Engineer: The target is a PepSY domain-containing protein, and the site is mostly a patch of strands with a connecting loop.

Target sequence: MSAPDLTPDARRPTKPNTPPSTPAEDLGTVTQGRLQDLIRKQVVRSLGSPADLLAIHVRPLWDDRYRVNVVVGKEYTSSKIIQSYFLAADSDGNIIRSSPEVTRLY

Starting minibinder, 79 residues: MSDEEIKEALAEALKKYGVEFLRKKLASLGNKKRISKKELIRVLAEFLGGDEKLAERLFDKYPEEFADVFEEVLEKINQ

Predicted structure:
């Protein structure tokens, strides 16, 4: 029993055994999505933010390895990948190693 | 056969026949776990008569090429 921030609330008079609600996705999936977003942000920080940046796709591979693609274009139908990285990142999203090196494009 | 020739043959085998091996391995990990390098090497070794040392050497020598192949196989698994 973790220390509850349980403040009994009269407006929560549901049965004492009401199970807690959880998000539609499990905690592991949410944690992974957050890590990928951190990696995306670190890549943008390193590259700069080009005016025609459309997306940065982060795909997990194995362990701490990721494929990261930088997609540019005015719209999805005319987009292209201008850089593709094979990188390692830590649990905070910091880039430990990259091939090619993530360098500023803008 | 050189390491490069074995790597090319292994990559081709993985593309053609690896979907079932990787689907099984990923299922055994559950939906939260990511496959480890060691588990990938064991999959590669299945195509090499169980030679895990050779599989590891090839994987360490050509990690980006196996990343490309693994991505292709993952796309097939998710279709």
């Amino acid at each position: 029993m973790s220390a509850p921030d349980l403040t009994p609330d009269a407006r929560r008079p549901t049965k004492p055994n009401t199970p807690p609600s959880t998000p539609a996705e499990d905690l592991g999936t949410v944690t992974q999505g957050r890590l990928q977003d951190l990696i995306r942000k670190q890549v943008v920080r390193s590259l700069g933010s080009p005016a025609d940046l459309l997306a940065i796709h982060v795909r997990p591979l194995w362990d701490d390895r990721y494929r990261v693609n930088v997609v540019v274009g005015k719209e999805y139908t005319s987009s292209k990948i201008i850089q593709s990285y094979f990188l390692a990142a830590d649990s905070d999203g910091n880039i430990i190693r990259s091939s090619p090196e993530v360098t500023r494009l803008y | 056969m050189s390491d490069e020739e074995i790597k090319e043959a292994l990559a081709e085998a993985l593309k053609k026949y690896g979907v079932e091996f990787l689907r099984k391995k990923l299922a055994s990990l559950g939906n939260k776990k990511r496959i480890s390098k060691k588990e990938l090497i064991r999959v590669l070794a299945e195509f090499l008569g169980g030679d895990e040392k050779l599989a590891e050497r090839l994987f360490d020598k050509y990690p980006e090429e196996f990343a490309d192949v693994f991505e292709e196989v993952l796309e097939k698994i998710n279709q």

Analyst: All structures here are modelled, and each effect reflects a computed assessment of the interface rather than a measurement. The target offers hydrophobic Leu61, Trp62 and Phe86, alongside charged Arg59, Asp63, Arg65 and Arg67. The binder meets this surface with helices 2 to 4 and the loop before helix 2. Each step is compared with the parent, the best design so far.

Engineer: What does Ile35Met do in that binder loop?

Analyst: It comes out about level in the prediction and is not kept. Isoleucine rests on target Trp62 and makes a backbone hydrogen bond to target Asp63, whereas methionine only grazes target Leu61. Binder Arg34 also loses hydrogen bonds, perhaps offset by binder Lys37 settling against target Trp62.

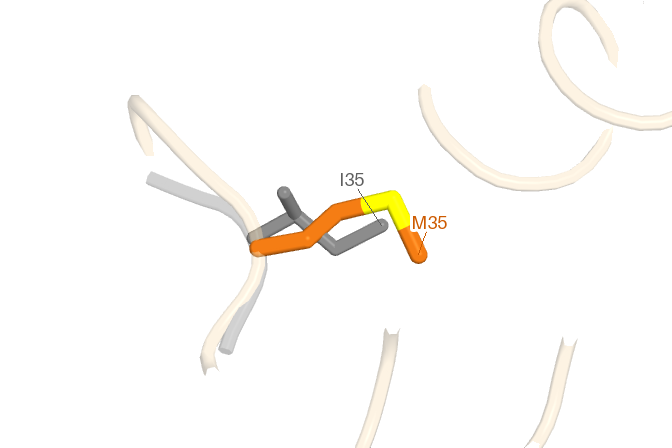
Ile35Met is shown with the old side chain gray and the new one orange; target residues, blue in close-ups, are too distant to appear. Only one of the repeated predictions is pictured each time, with dashes for its possible hydrogen bonds; the text goes by what most predictions agree on, which may be fewer bonds.

Engineer: And Pro63Thr, in helix 4?

Analyst: This change comes out ahead in the prediction and becomes the parent. Proline contacts target Phe86, while threonine reaches both Phe86 and Trp62. Covering more of that aromatic surface plausibly explains the gain.

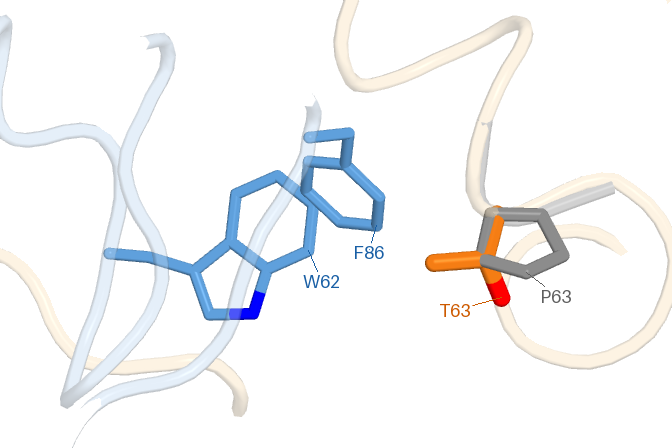
Pro63Thr is shown with target Trp62 and Phe86.

Engineer: How about Phe59Tyr, in helix 3?

Analyst: It comes out far behind in the prediction. Phenylalanine lies against target Trp62, but the variant cannot be placed reliably, so its contacts are unknown. The added hydroxyl may be hard to accommodate in a snug, nonpolar space.

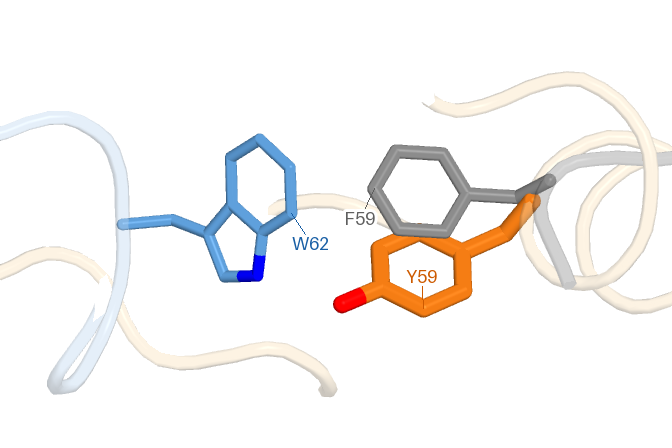
Phe59Tyr is overlaid on the earlier pose beside target Trp62.

Engineer: What happens when Lys33Asp reverses a loop charge?

Analyst: The prediction is roughly even, so the parent stays. Neither side chain holds a lasting contact with the target. The pose shifts and binder Glu75 stops packing against target Arg59, with no evident cost.

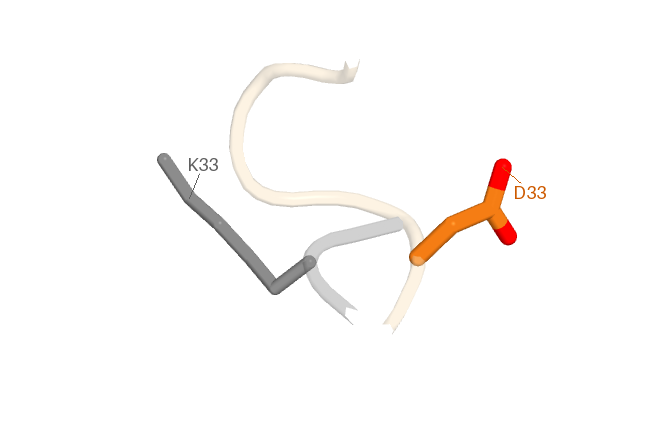
Lys33Asp is shown with no target residue near enough to draw.

Engineer: And the reversal next door, Arg34Glu?

Analyst: That one comes out behind. Arginine lies against target Pro60 and Tyr66, hydrogen bonding to that tyrosine and to the backbone of target Asp63 and Arg65. Glutamate merely brushes target Gln32, Trp62 and Asp63. It probably lacks the reach, and its charge may be unwelcome beside the target's acidic loop.

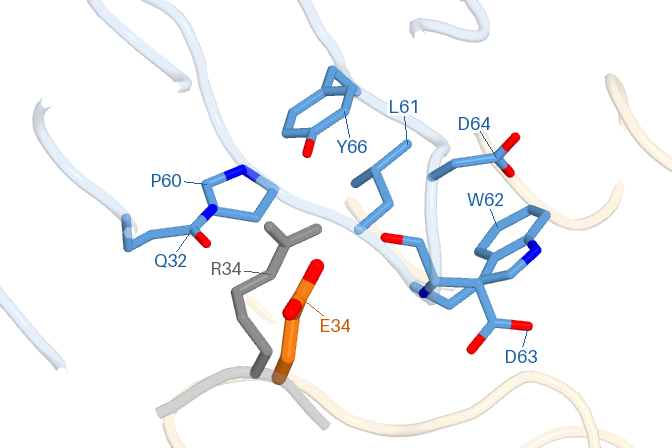
Arg34Glu is shown among target residues including Pro60, Asp63 and Tyr66.

Engineer: What about two aromatics in helix 4, Glu71Tyr/Leu74Trp?

Analyst: The pair falls far behind in the prediction. Binder Tyr71 still meets target Arg59 and Leu61, but cannot make glutamate's salt bridges to target Arg59 and Arg67. Binder Trp74 loses leucine's faint contact with target Pro60 and Leu61, and binder Glu75 no longer packs against target Arg59. Lost charge pairing is a likely contributor, though either change could matter.

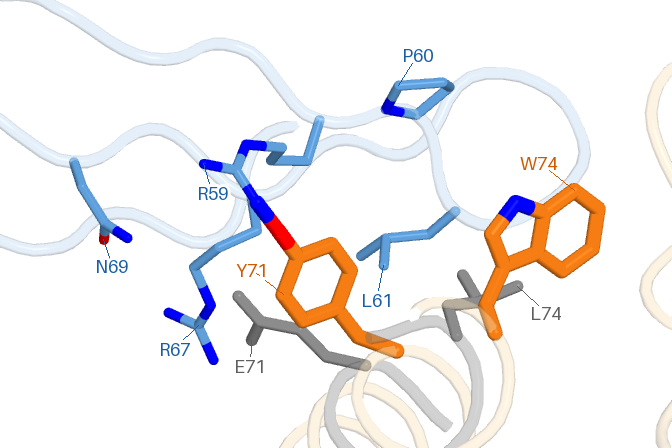
Glu71Tyr/Leu74Trp is shown with target residues including Arg59, Leu61 and Arg67.

Engineer: How does Lys37Trp fare in helix 2?

Analyst: It comes out behind the parent. Both residues make the same hydrogen bond through their backbone to target Asp63, so the contacts do not explain the loss.

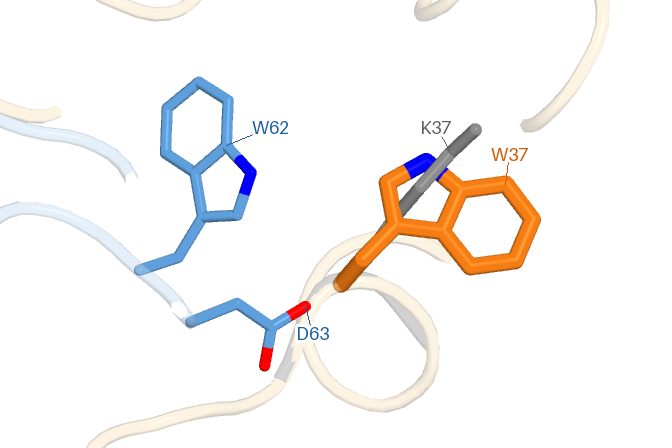
Lys37Trp is shown beside target Trp62 and Asp63.

Engineer: And Asn31Gly, back in the loop?

Analyst: It finishes about level and is not carried forward. Asparagine only skims target Glu25, and glycine has no stable contact, so there seems little to lose here.

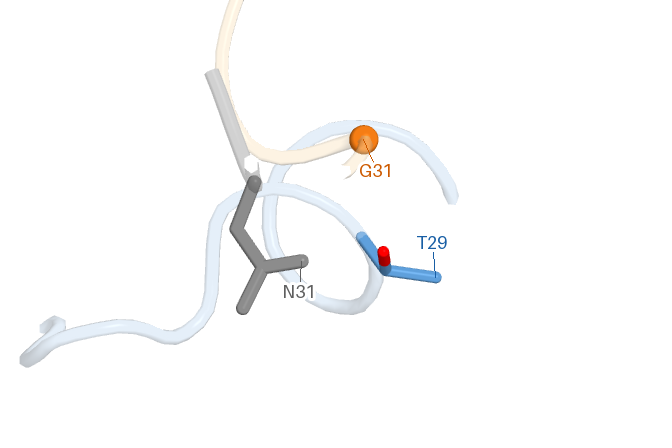
Asn31Gly is shown near target Thr29.

Engineer: What does Phe59Ile do?

Analyst: The prediction puts it far behind. Isoleucine loses the ring's contact with target Trp62, and binder Glu71 also comes off target Leu61. A shorter, branched side chain probably cannot fill the space that phenylalanine occupies.

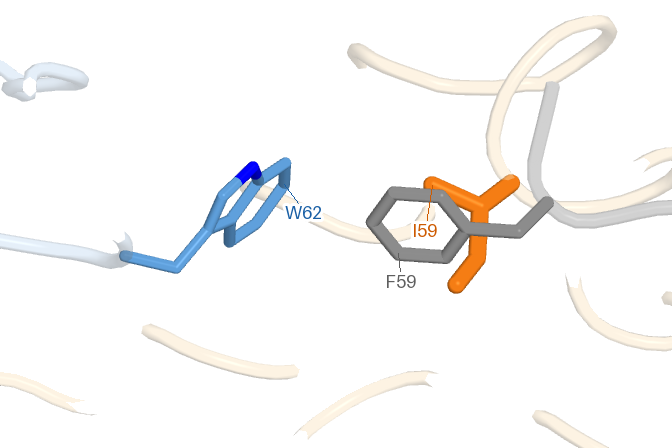
Phe59Ile is shown with target Trp62.

Engineer: What about Glu71Trp by itself?

Analyst: It comes out behind in the prediction. Tryptophan spreads over target Arg59, Pro60 and Leu61, but gives up the salt bridges to target Arg59 and Arg67. The pose shifts, separating binder Glu75 from target Arg59, while binder Glu64 pairs with target Arg67. Together with the tyrosine variant, this suggests that the position needs negative charge more than aromatic surface.

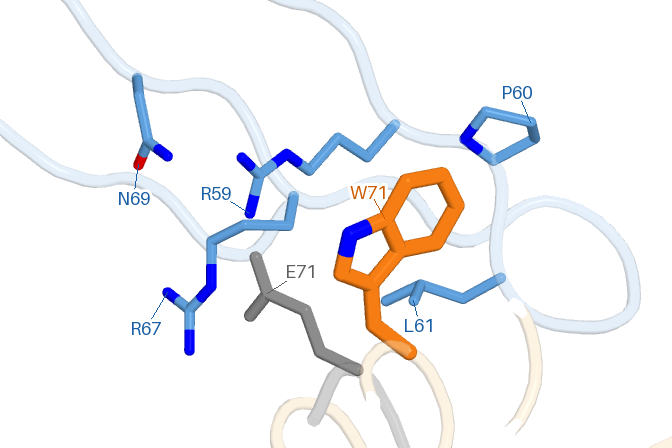
Glu71Trp is shown with target residues including Arg59, Pro60, Leu61 and Arg67.

Engineer: And Ala27Tyr/Asp68Ser?

Analyst: This step lands far behind, with no dependable pose. In the parent, binder Asp68 in helix 4 forms a salt bridge with target Arg67, while binder Ala27 in helix 1 has no regular target contact. Removing the charge could hurt, or tyrosine could disturb the binder's own fold; the two cannot be separated.

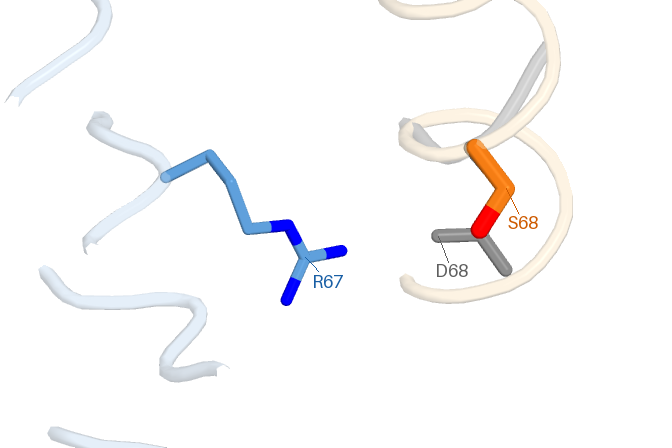
Asp68Ser is shown with target Arg67.

Engineer: How does Ile35Leu compare?

Analyst: It comes out far behind in the prediction. Leucine only grazes target Leu61 and Trp62, and the backbone bond to target Asp63 disappears. As the pose shifts, binder Arg34 loses contacts with target Arg65 and Tyr66, and target Trp62 trades binder Phe70 for Lys37. Methionine loses similar local contacts without penalty, so the wider displacement may be what counts.

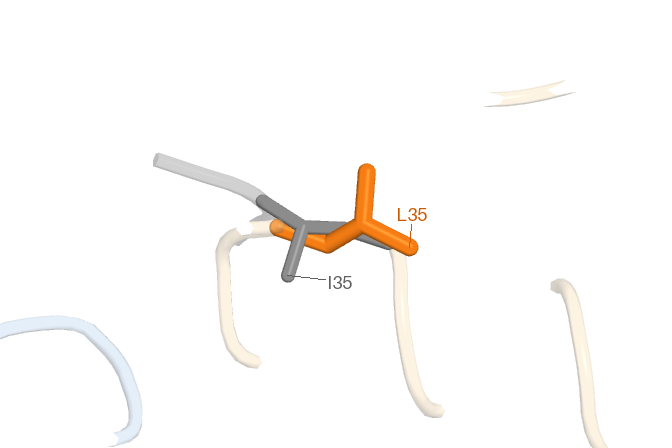
Ile35Leu is shown with no target residue within drawing distance.

Engineer: What about Leu40Tyr, in helix 2?

Analyst: That change ends up behind the parent. Either residue contacts target Trp62, but with tyrosine the pose moves. Binder Arg34 and Lys37 gain contact with that tryptophan, while Arg34 lets go of target Tyr66 and the Arg65 backbone. The larger ring may nudge the binder out of position.

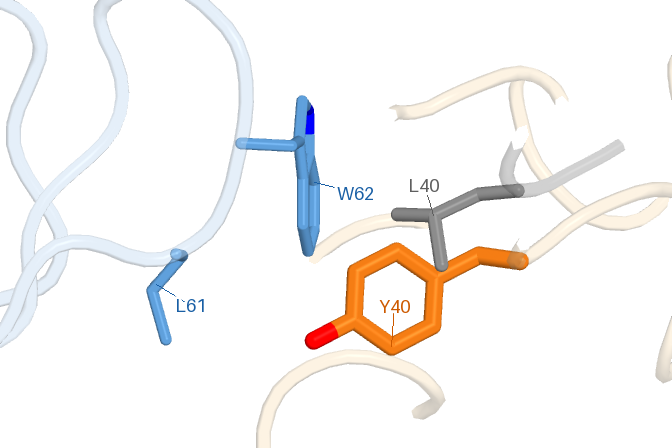
Leu40Tyr is shown beside target Leu61 and Trp62.

Engineer: And Glu75Asp, in helix 4?

Analyst: It comes out ahead in the prediction and joins Pro63Thr in the parent. Aspartate keeps the salt bridge to target Arg59, and although glutamate's packing there is lost, binder Leu74 now lies against that arginine. The shorter acid may preserve the charge pairing while letting the leucine approach.

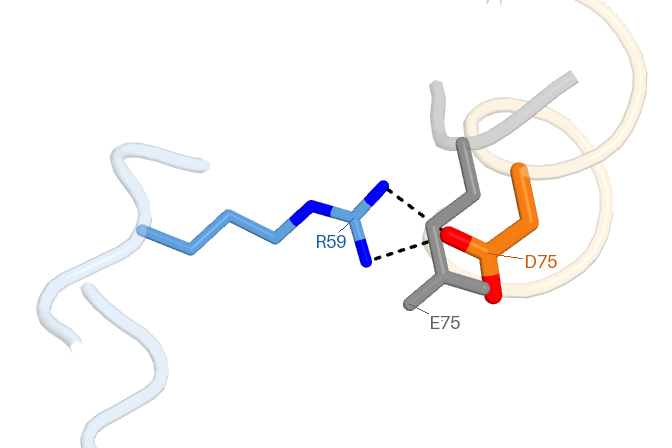
Glu75Asp is shown with target Arg59.

Engineer: What comes of Phe59Leu/Asn78Ser?

Analyst: Together they come out far behind. Leucine still contacts target Trp62, serine in helix 4 loses only a glancing touch on target Arg59, and binder Arg34 gains packing against target Asp63. Those contacts hardly explain the drop. The other replacements of binder Phe59 make the lost ring a suspect, but this step does not isolate it.

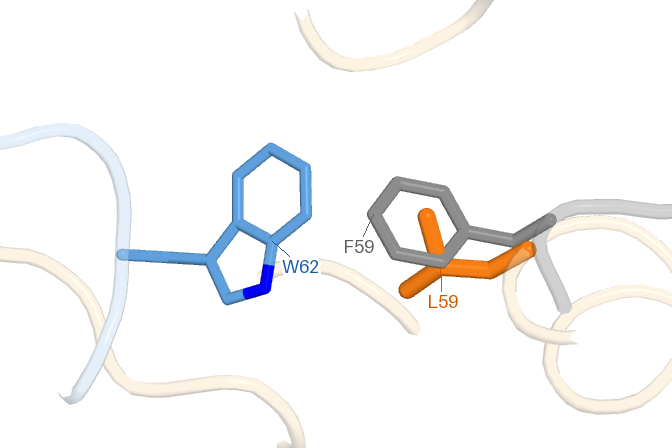
Phe59Leu is shown with target Trp62.

Engineer: How about Met1Gln/Phe70Tyr?

Analyst: The prediction places this pair ahead, and both changes enter the parent. Binder residue 1 has no persistent target contact in either form. In helix 4, tyrosine lies against target Leu61 and Trp62 just as phenylalanine does. Its location makes it the likelier contributor, but the contacts reveal no cause and neither change appears alone.

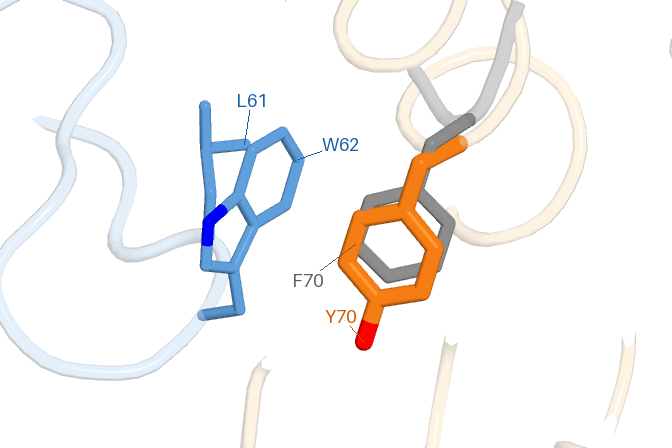
Phe70Tyr is shown with target Leu61 and Trp62.

Engineer: And Glu12Arg/Asp51Asn?

Analyst: They come out about even with the parent, which stays. These binder positions, in helix 1 and a loop, make no sustained target contact before or after, which fits the indifference to their charge.

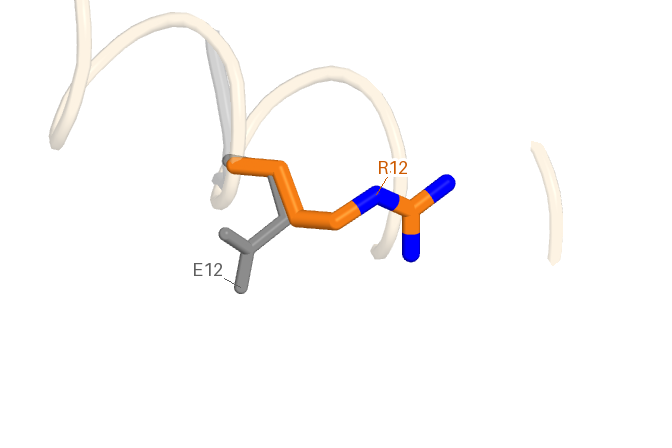
Glu12Arg is shown with no target residue close enough to appear.

Engineer: What does Phe47Leu/Thr63Glu do?

Analyst: It is roughly level in the prediction and is not kept. Binder position 47, in helix 2, has no stable target contact either way. Binder Glu63 retains threonine's contacts with target Trp62 and Phe86 and adds a salt bridge to target Arg65, but binder Ile35 loses its backbone bond to target Asp63. Gain and loss may cancel.

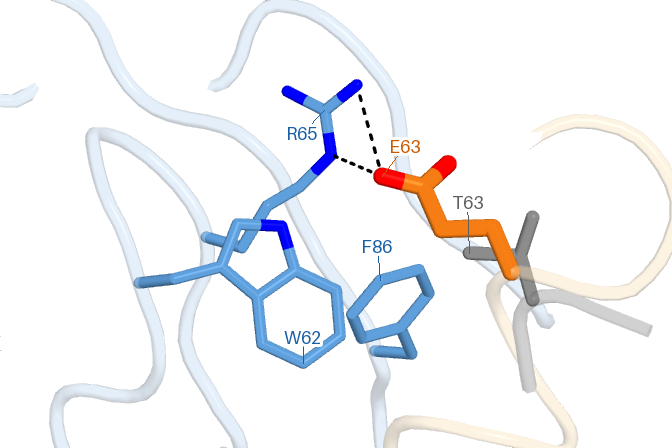
Thr63Glu is shown with target Trp62, Arg65 and Phe86.

Engineer: Which design is best overall?

Analyst: The one carrying Met1Gln/Pro63Thr/Phe70Tyr/Glu75Asp. It comes out far ahead of the start in the prediction, with a confidently modelled interface.

Its sequence: QSDEEIKEALAEALKKYGVEFLRKKLASLGNKKRISKKELIRVLAEFLGGDEKLAERLFDKYTEEFADVYEEVLDKINQ

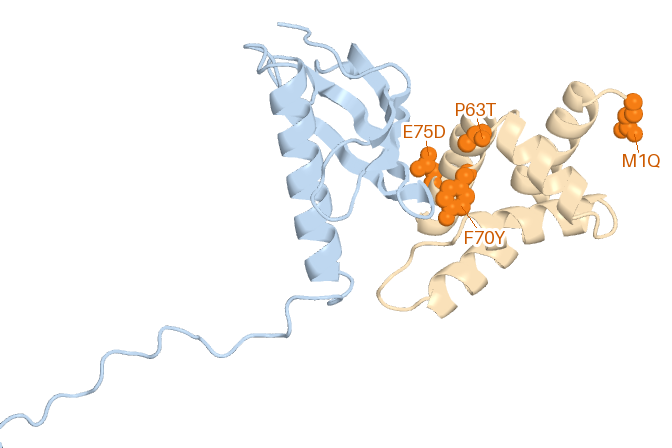
The final complex has the target in pale blue and the binder in pale orange, with side chains that differ from the start as orange spheres.

Engineer: So what does this target want from a binder?

Analyst: The predictions favor a closely fitted, largely nonpolar surround for target Trp62, built from binder Leu40, Phe59, Thr63, Ala67 and Tyr70. Binder position 59 does best as phenylalanine, position 70 suits an aromatic ring, and position 63 benefits from a side chain reaching both target Trp62 and Phe86.

They also favor acids along helix 4: binder Asp68 and Glu71 pair with target Arg67, and binder Glu71 and the short Asp75 pair with target Arg59. Binder Glu64 adds a hydrogen bond to target Ser99. In the binder's loop, Arg34 supplies a long, positive side chain reaching target Tyr66, while the backbones of binder Ile35 and nearby Lys37 hold target Asp63.

On the binder, the predictions argue against replacing Phe59, trading Glu71 for an aromatic, reversing the charge of Arg34, or adding bulky rings at 37 or 40. Even leucine for Ile35 fares poorly, so shape appears to matter here as well as chemical class.